Antibody Fv substitutions against a DUF4440 domain-containing protein

The target, a DUF4440 domain-containing protein: MDWVRFMNAGDVERLGSLFMPAAVWIPKDEPALEGWGAISGWFQRVFGSYQYQLSVSDPVVRFAGDWAVESARVLTIVAPLDGTESSTHNGAYTIIWRRRDDELWAIDRYIDDSG

The starting Fv, numbered sequentially along each chain: VH: QVQLQQSGPGLVKPSGTLSLTCAVSGASIDNDYLWSWVRQSPGRGLEWIGGIYYDFPAFYSPSLKSRVTMSVDQPKNQFSLHLTSVTAADTAVYYCARGGISSSYWGQGTLVTVSS VL: DIQLTQSPSSLSVSVGDRVTITCRASQAINLFFAWYQQKPGKAPKLLLYAASKLASGVPSRFSGSGSGTDFTLTISSLQPEDFATYYCQHTGFINFFGGGTKVEIK

This is the structural model for those sequences.
């Protein structure tokens, strides 16, 4: 829920609060981004050129100790800031969550799927 | 080209259910577009009712969410609107539309009167 | 919920006039914004999308500006075929229309 709200706001700083420092993001059709440094660089680049709107459906969360797996469907509108025609994508994601020392959950892996 | 053809009764009794269907030709409803219903009361403005993205759960106007259901019939390439517990305030011209950011296709419009 | 407040609700104008219609959103919506034109007895017609981009076949006398919460539709020199009602729209997953602005002959 929070990560969707922060994506929709283009809020890189708040997104950073949800990622483990060594998190890996595996985007659809792009090389994996290893660590928050690479992930935040991607967010800075795309939010400089695009506005995103995400809607998540059918979330399933399964817990195993300090780990959790979340899978869901996601509908994404990507609107270029230059005003060219936006696109809408129907897809899915898997998030592997880890519980931190402060009892808050953070993203260890983010895996995009084409749906 | 893409064409939207509406069907359904133009007269509904109070407390009944308004039911309309939009048949799509020239494009598959199983695509990357939001298929919507919009209404316009006599002499009033446009009101978006809801939209459905093929196999994604429908989006509904917050003011109508408790009474509205939309569905897709993929084999017939159609989508439908059901609005329950209707009153005279639901009397309006109803349009189906393909919601896109750069393009707009609309059905012919159906006047639905709630008789009372 | 996002609310769109259009101003004015109606205009009485002459051919050749410059027309300005405004729309204010209750929250920032940026590029998820469109303008529609509707003539009596007809379905609405898309004029502008992404706040400022002209839809296909729309004359260049129509222009749009704005970002965030404040948006403007301008008709630089009104033509006889431009007498109509104009609606702003938020084009997110849940859509909202403004209340409309009727542009009528003086």
């Amino acid at each position: 829920m929070d990560w969707v709200r922060f994506m929709n706001a283009g809020d890189v700083e708040r997104l950073g609060s949800l990622f483990m420092p060594a998190a890996v993001w595996i985007p659809k059709d792009e090389p994996a981004l290893e660590g928050w440094g690479a992930i935040s660089g991607w967010f800075q680049r795309v939010f400089g050129s695009y506005q995103y709107q995400l809607s998540v459906s059918d979330p399933v969360v399964r817990f195993a100790g300090d780990w959790a797996v979340e899978s869901a469907r996601v509908l994404t509108i990507v609107a270029p800031l230059d005003g060219t025609e936006s696109s809408t994508h129907n897809g899915a994601y898997t998030i592997i969550w880890r519980r931190r020392d402060d009892e808050l959950w953070a993203i260890d892996r983010y895996i995009d799927d084409s749906g | 080209q893409v064409q939207l053809q509406q069907s359904g009764p133009g007269l509904v009794k109070p407390s009944g259910t308004l039911s309309l269907t939009c048949a799509v030709s020239g494009a598959s409803i199983d695509n990357d577009y939001l298929w919507s219903w919009v209404r316009q009361s006599p002499g009033r403005g446009l009101e978006w009712i809801g939209g459905i993205y093929y196999d994604f759960p429908a989006f509904y106007s917050p003011s109508l969410k408790s009474r509205v259901t939309m569905s897709v019939d993929q084999p017939k390439n159609q989508f439908s609107l059901h609005l329950t517990s209707v009153t005279a305030a639901d009397t309006a011209v109803y349009y189906c539309a393909r919601g896109g950011i750069s393009s707009s296709y609309w059905g012919q419009g159906t006047l639905v009167t709630v008789s009372s | 919920d996002i609310q769109l407040t259009q101003s004015p609700s109606s205009l009485s104008v002459s051919v050749g006039d410059r027309v300005t219609i405004t729309c204010r959103a209750s929250q920032a919506i940026n590029l998820f914004f469109a303008w529609y034109q509707q003539k009596p007895g007809k379905a609405p017609k898309l004029l502008l999308y992404a706040a400022s981009k002209l839809a296909s076949g729309v004359p260049s006398r129509f222009s749009g500006s704005g970002s965030g919460t404040d948006f403007t539709l301008t008709i630089s020199s009104l033509q006889p075929e431009d007498f109509a009602t104009y609606y702003c729209q938020h084009t997110g997953f849940i859509n909202f229309f403004g209340g409309g602005t009727k542009v009528e002959i003086k």

All structures and outcomes here are computed predictions, and none has been confirmed by experiment.

1. The first variant carries L:N30R (L: marks the light chain, H: the heavy chain, and unprefixed residues are the target's). L:Asn30, in CDR-L1, rests against Gln51. The variant ranks better than the start and becomes the parent sequence. Arginine keeps the Gln51 contact, while L:Lys53 loses a hydrogen bond to the Asp82 backbone, so the contacts do not explain the gain.

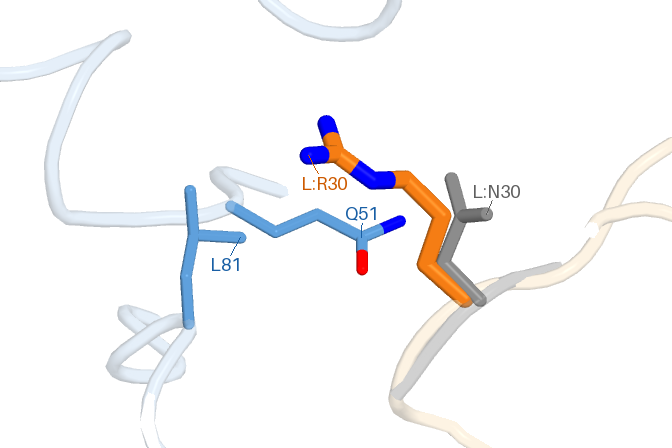
L:N30R beside Gln51 and Leu81, with the old side chain in gray, the new one in orange and target residues in blue. In every panel, a dashed line is a polar contact in that particular model; only those that persist from model to model count as bonds in the text.

2. H:N31S shortens a CDR-H1 asparagine that lies against Asn90 and hydrogen-bonds to it. The ranking is about the same, and the parent sequence stays. Serine makes no steady contact, while L:Arg30 now reaches Leu81. The bond to Asn90 seems either dispensable or offset by that new contact.

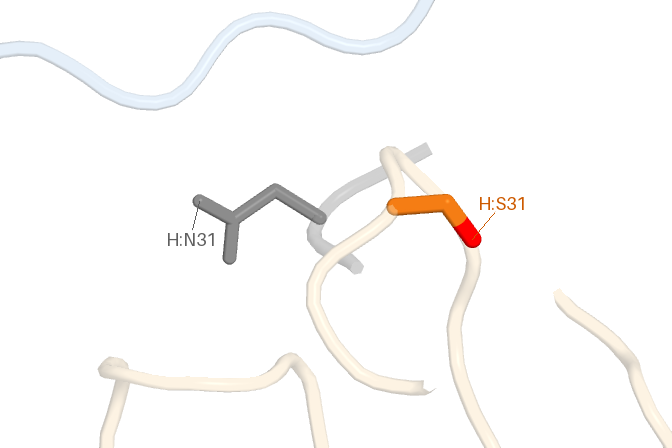
H:N31S, with the old binder laid onto the new pose and no target residue near enough to draw.

3. This variant pairs H:A58P in CDR-H2 with L:L31I in CDR-L1. H:Ala58 has no steady target contact; L:Leu31 makes a backbone hydrogen bond to Gln51 and touches Ala79 and Leu81. Computed binding goes up, and both substitutions enter the parent sequence. Isoleucine keeps the bond and Leu81 but leans on Gln51 instead of Ala79, and the proline stays off the target. Nearby, L:Arg30 gains Leu81, L:Phe32 gains Tyr52, and L:Thr91 forms a backbone hydrogen bond to Gln53. The branched isoleucine may seat the light chain better, or proline may stiffen its loop, but their effects cannot be separated.

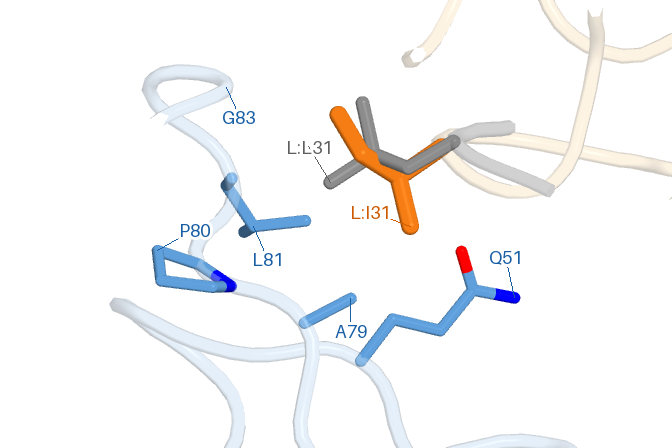
L:L31I with Gln51, Ala79, Pro80, Leu81 and Gly83.

4. H:D32E lengthens a CDR-H1 aspartate that grazes Thr88, and L:I29V trims a CDR-L1 isoleucine with no steady contact. The variant ranks about level with the parent sequence and is not kept. Glutamate still only grazes Thr88, and L:Val29 adds a backbone hydrogen bond to Gln51. An extra hydrogen bond need not help, perhaps because its partners give up bonds to water to form it.

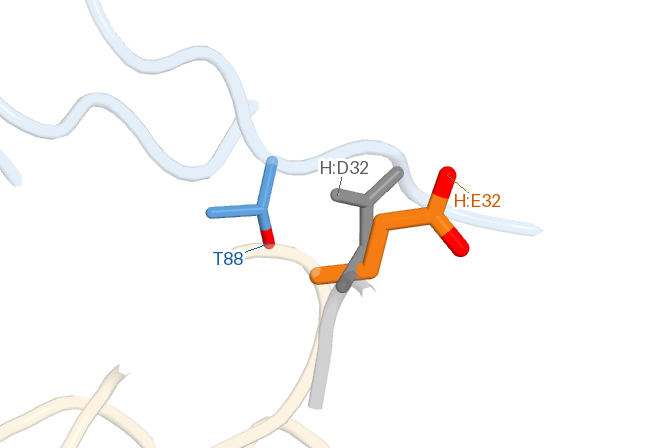
H:D32E beside Thr88.

5. L:F32P replaces a CDR-L1 ring that contacts Gln51, Tyr52, Gln53, Ile77 and Ala79, spanning neighboring target strands. It ranks far worse and is dropped. Proline merely brushes Gln53, L:Ile31 loses its bond and packing with Gln51, and H:Asp55 loses a hydrogen bond to Asn90. Proline probably cannot cover the same surface, and its constrained backbone may also distort the loop.

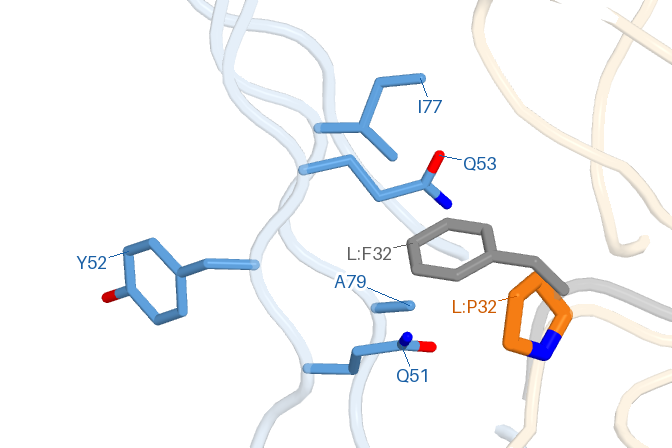
L:F32P with Gln51, Tyr52, Gln53, Ile77 and Ala79.

6. In CDR-L2, L:K53L removes the charge from a residue lying against Gly83 in a target loop. Computed binding goes down, so lysine stays. Leucine touches Gly83 too, leaving the contacts uninformative. One possibility is that a positive, water-friendly side chain better suits a position near the acidic Asp82.

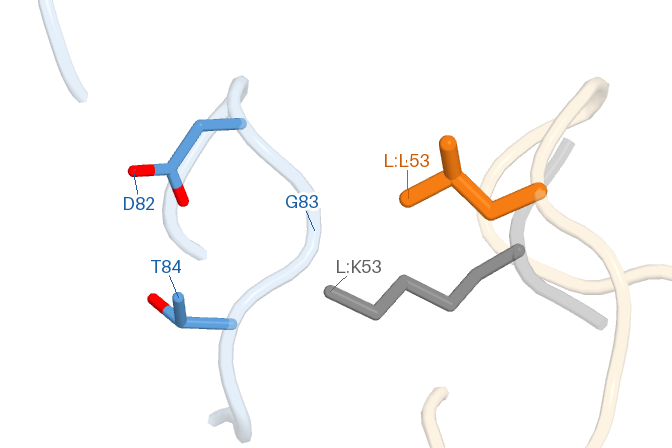
L:K53L beside Asp82, Gly83 and Thr84.

7. H:W35Y in CDR-H1 comes with H:S102T in CDR-H3, and neither original residue steadily contacts the target in the parent sequence. The pair ranks far lower and is set aside. The new residues make no steady contact either. H:Asn31 gains a hydrogen bond to Asn90, but L:Thr91 loses its bond to Gln53 and L:Phe93 leaves Thr76. The effect looks indirect, possibly through altered packing within the Fv that shifts CDR-L3.

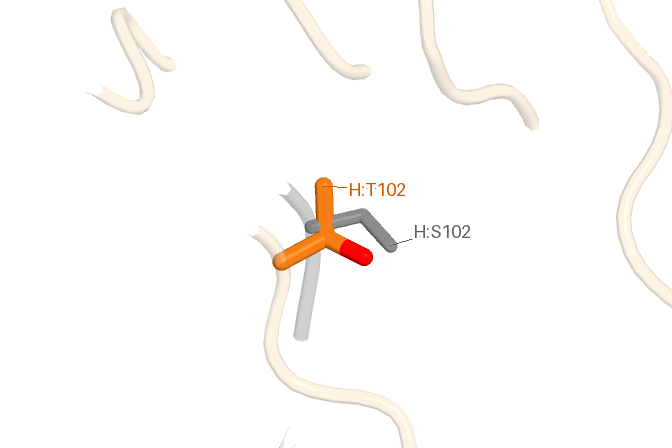
H:S102T, with no target residue close enough to show.

8. The substitutions here are L:I31Y and, in CDR-L3, L:G92S. L:Ile31 has its backbone bond to Gln51 and touches Gln51 and Leu81, while L:Gly92 skims Gln53 and Ile77. Computed binding falls sharply, and neither is kept. Tyrosine lies against Ala79, Pro80 and Gly83 and bonds to the Thr84 backbone; serine bonds to Gln53. Meanwhile, L:Tyr31 and L:Arg30 are off Gln51, L:Phe32 loses Tyr52, and L:Thr91 loses its Gln53 bond. The added bulk at either site may push the light chain out of place along this strand.

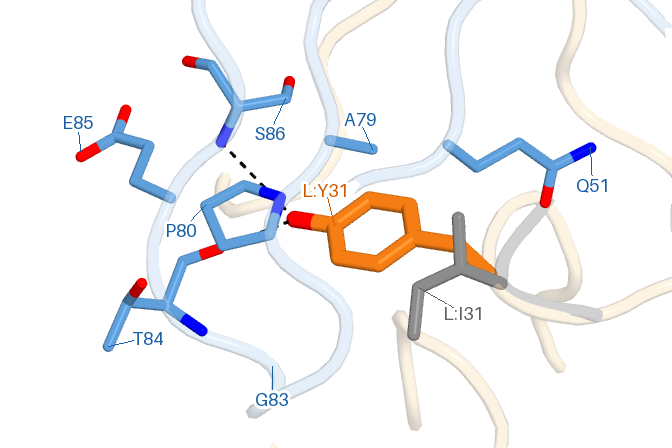
L:I31Y with Gln51, Ala79, Pro80 and Gly83 through Ser86.

9. H:P57H changes a CDR-H2 proline resting on Ser57. With it, L:F93L changes a CDR-L3 residue that covers Gln53, Leu54, Ser55, Leu75, Thr76 and Ile77 and makes a backbone bond to Gln53. This variant ranks far worse, and the parent sequence stands. Histidine keeps Ser57 and bonds to Ser55, but leucine retains only Ile77 and the Gln53 interactions. H:Tyr53 picks up Ile77, while L:Phe32 loses Tyr52 and L:Thr91 its Gln53 bond. Losing the ring's broad coverage is a plausible cause, though histidine may contribute.

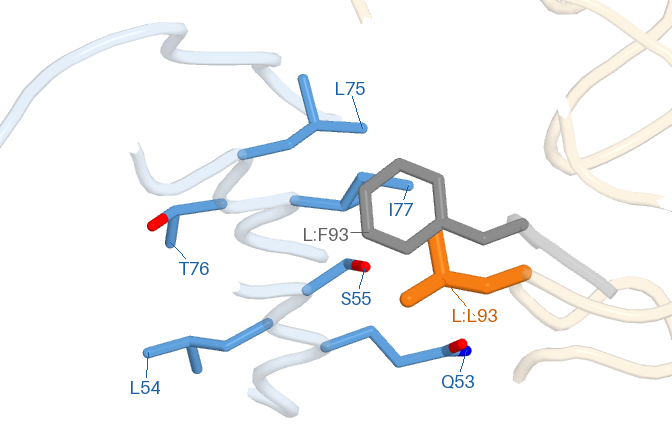
L:F93L with Gln53 through Ser55 and Leu75 through Ile77.

10. H:P57R replaces the same proline on Ser57, alongside H:I101V at a CDR-H3 residue that lightly touches Ala79 and Ser86. The result ranks lower and is not carried forward. Arginine keeps Ser57 and hydrogen-bonds to Ser55 and the Val56 backbone, and valine settles against Ser86. However, L:Thr91 loses its Gln53 bond and L:Phe93 loses Thr76. Proline's hold on loop shape may be worth more than new polar bonds, although neither of its replacements is tested alone.

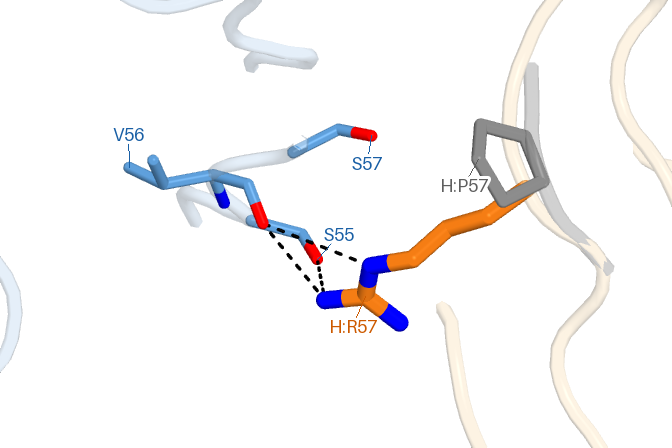
H:P57R beside Ser55, Val56 and Ser57.

11. H:N31S returns, now in a parent sequence where H:Asn31 has no steady target contact. This time it ranks worse and is left out. Serine also stays clear of the target. H:Asp32 gains Thr88, but H:Asp55 loses its salt bridge with Arg73 and a hydrogen bond to Asn90, and L:Phe32 loses Tyr52. The contrast with variant 2 suggests that this substitution's effect depends on the surrounding sequence.

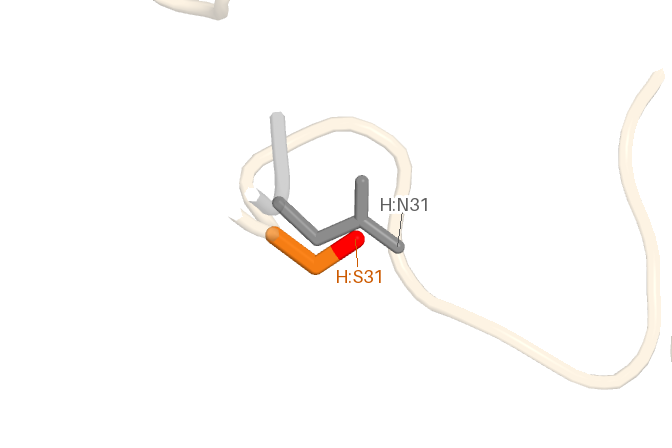
H:N31S, with no target residue within drawing range.

12. L:I31V and L:F32L shrink adjacent CDR-L1 residues. The isoleucine touches Gln51 and Leu81, and the phenylalanine spans Gln51 through Gln53, Ile77 and Ala79. Computed binding drops, so the parent sequence is unchanged. Both new residues make backbone bonds to Gln51, and valine touches Ala79 and Leu81, but leucine reaches only Gln51 and Gln53. L:Thr91 and L:Phe93 lose their backbone bonds to Gln53. Together with variant 5, this suggests that the ring is useful for bridging the strands, though valine's share is unknown.

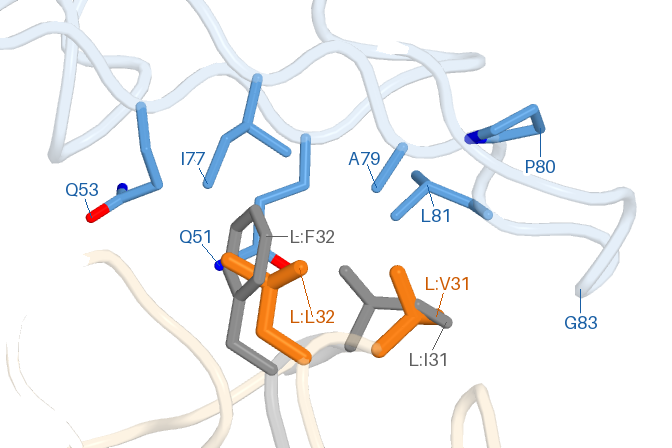
L:F32L and L:I31V with target residues including Gln51, Gln53, Ile77, Ala79 and Leu81.

13. H:F56W enlarges a CDR-H2 ring lying over Ser55, Ser57, Arg73, Val74 and Leu75, and L:G92Y adds a ring where glycine skims Gln53 and Ile77. The combination ranks lower and is dropped. Tryptophan keeps the old contacts and adds Val56 and Asn90, tyrosine presses on Gln53 and Ile77, and L:Arg30 bonds to the Phe47 backbone. Yet L:Thr91 and L:Phe93 lose their Gln53 bonds, and L:Phe32 loses Tyr52. As in variant 8, a side chain in place of L:Gly92 may disturb the close approach of CDR-L3, but the tryptophan could also be responsible.

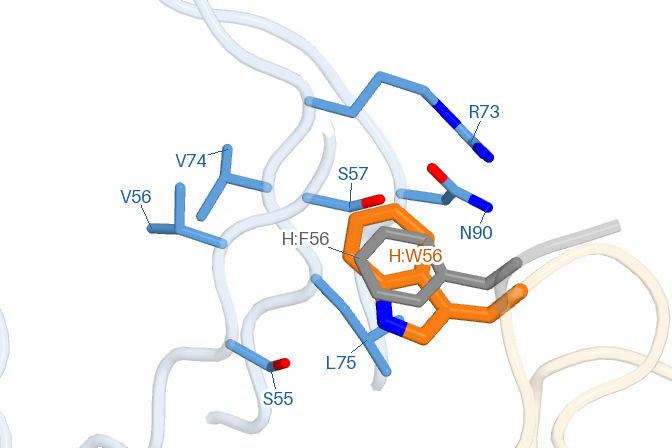
H:F56W with Ser55 through Ser57, Arg73 through Leu75, and Asn90.

14. L:R30A and L:K53N each remove a positive charge, from an arginine touching Gln51 and Leu81 and a lysine touching Gly83. Computed binding goes down steeply, and both original residues stay. Alanine holds only Gln51, asparagine keeps Gly83, and H:Ile101 gains Ser86. Elsewhere L:Ile31 loses its Gln51 bond, L:Phe32 loses Ile77 and H:Phe56 loses Ser55. Variants 1 and 6 support the inference that long, positive side chains suit both positions.

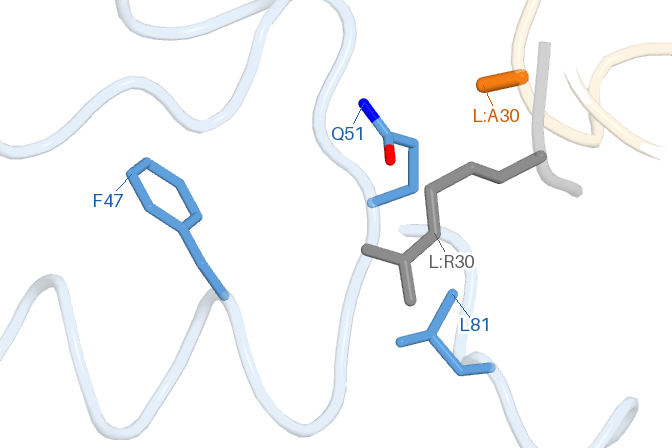
L:R30A with Phe47, Gln51 and Leu81.

15. L:T91S takes a methyl group from a CDR-L3 threonine that makes a backbone bond to Gln53. The variant ranks worse, so threonine is retained. Serine has no steady contact, L:Phe93 loses Thr76 and its own Gln53 bond, and L:Phe32 loses Tyr52. The branched side chain probably helps hold the backbone where these bonds can form.

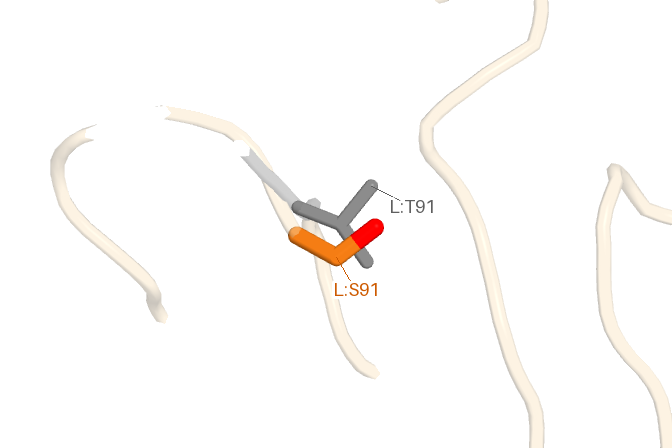
L:T91S, with no target residue near enough to appear.

16. H:N31S is now paired with L:Y49G in the light-chain framework. H:Asn31 has no steady contact, and L:Tyr49 only brushes Gly83. The variant ranks higher and becomes the parent sequence. Neither new residue steadily touches the target, but L:Ala50 meets Gly83 and H:Ile101 meets Ser86. H:Asp55 loses the same salt bridge and hydrogen bond as in variant 11. Because H:N31S alone ranks worse in this background, the gain likely comes from L:Y49G, alone or in concert with serine. Removing the ring may let the target loop sit closer.

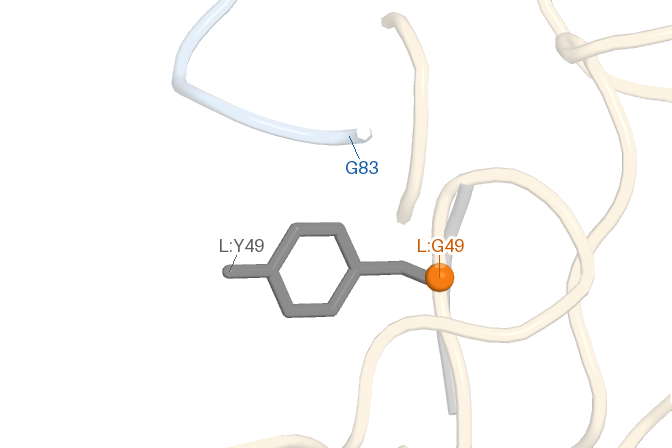
L:Y49G beside Gly83.

17. H:F56I puts a branched aliphatic side chain in place of the ring covering Ser55, Ser57, Arg73, Val74 and Leu75. It ranks far lower than the new parent sequence and is discarded. Isoleucine touches only Leu75 and Asn90. Its neighbors slip too: H:Tyr53 loses Thr88, H:Asp55 its backbone bond to Arg73, and H:Pro57 its contact with Ser57. Hydrophobicity alone appears insufficient, and a flat ring probably anchors CDR-H2 across these strands.

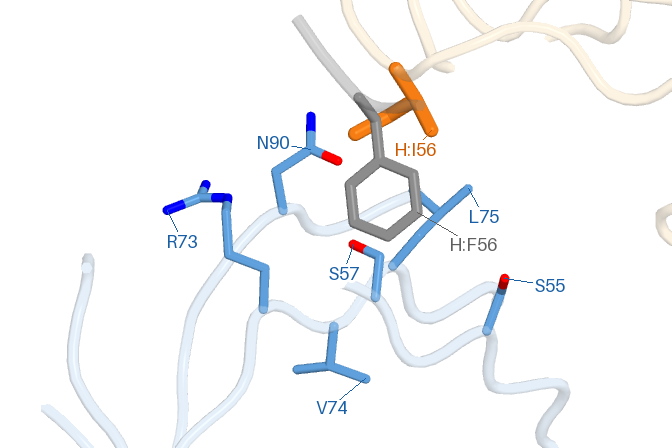
H:F56I with Ser55, Ser57, Arg73 through Leu75, and Asn90.

18. H:Y53G removes a CDR-H2 ring that contacts Leu75, Thr88 and Asn90, while L:I31T puts a polar residue where isoleucine touches Gln51 and Leu81. Computed binding goes down by a large margin, and the parent sequence is kept. Glycine makes no steady contact, and threonine hydrogen-bonds to Gln51 without isoleucine's packing. L:Arg30 loses Leu81, L:Phe32 loses Ile77 and L:Ala50 loses Gly83. In exchange, H:Asp32 touches Thr88, H:Tyr54 makes a backbone bond to Asn90, and H:Asp55 regains its Arg73 salt bridge. These mostly polar gains apparently cannot replace the lost packing, though the cost cannot be assigned to either substitution.

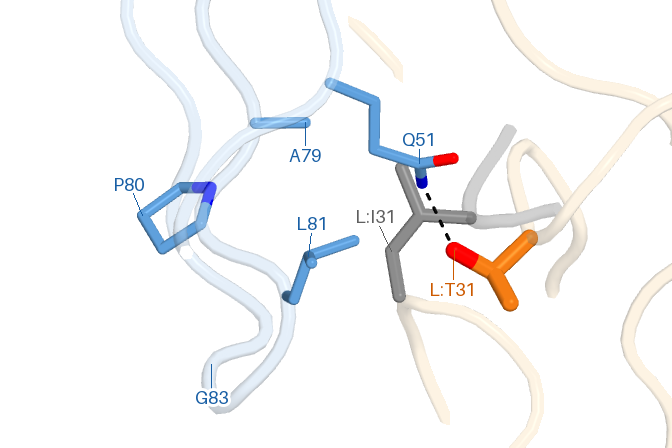
L:I31T with Gln51, Ala79, Pro80, Leu81 and Gly83.

The best design overall is variant 16, which carries H:N31S, H:A58P, L:N30R, L:L31I and L:Y49G. It ranks far better than the start, and its interface is predicted with confidence.

Its sequence: VH: QVQLQQSGPGLVKPSGTLSLTCAVSGASIDSDYLWSWVRQSPGRGLEWIGGIYYDFPPFYSPSLKSRVTMSVDQPKNQFSLHLTSVTAADTAVYYCARGGISSSYWGQGTLVTVSS VL: DIQLTQSPSSLSVSVGDRVTITCRASQAIRIFFAWYQQKPGKAPKLLLGAASKLASGVPSRFSGSGSGTDFTLTISSLQPEDFATYYCQHTGFINFFGGGTKVEIK

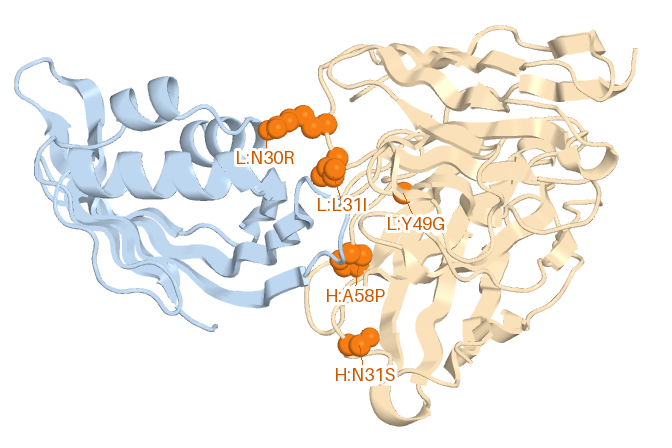
The whole final complex, with the target in pale blue, the binder in pale orange and side chains that differ from the start as orange spheres.

Against this target, the predictions favor aromatic rings laid across the strands: L:Phe32 over Gln51 through Gln53, Ile77 and Ala79, and H:Phe56 over Ser55, Ser57 and Arg73 through Leu75. L:Phe93 and H:Tyr53, which both meet Leu75, appear to play a similar part, though their evidence comes from paired substitutions.

Around these rings, the predictions favor backbone hydrogen bonds from L:Ile31 to Gln51 and from L:Thr91 and L:Phe93 to Gln53, with the branched L:Ile31 and L:Thr91 and the small L:Gly92 probably preserving the fit. Near the loop from Leu81 to Gly83, they prefer the long, positive L:Arg30 and L:Lys53 and the room left by L:Gly49. H:Pro57 and H:Pro58 may help shape CDR-H2.

The changes to avoid, by these predictions, are shrinking the interface rings, crowding the light-chain loops, and assuming that residues off the interface, such as H:Trp35 and H:Ser102, are free to vary. Extra hydrogen bonds or a salt bridge do not rescue a variant here once its packing along the strands is disturbed.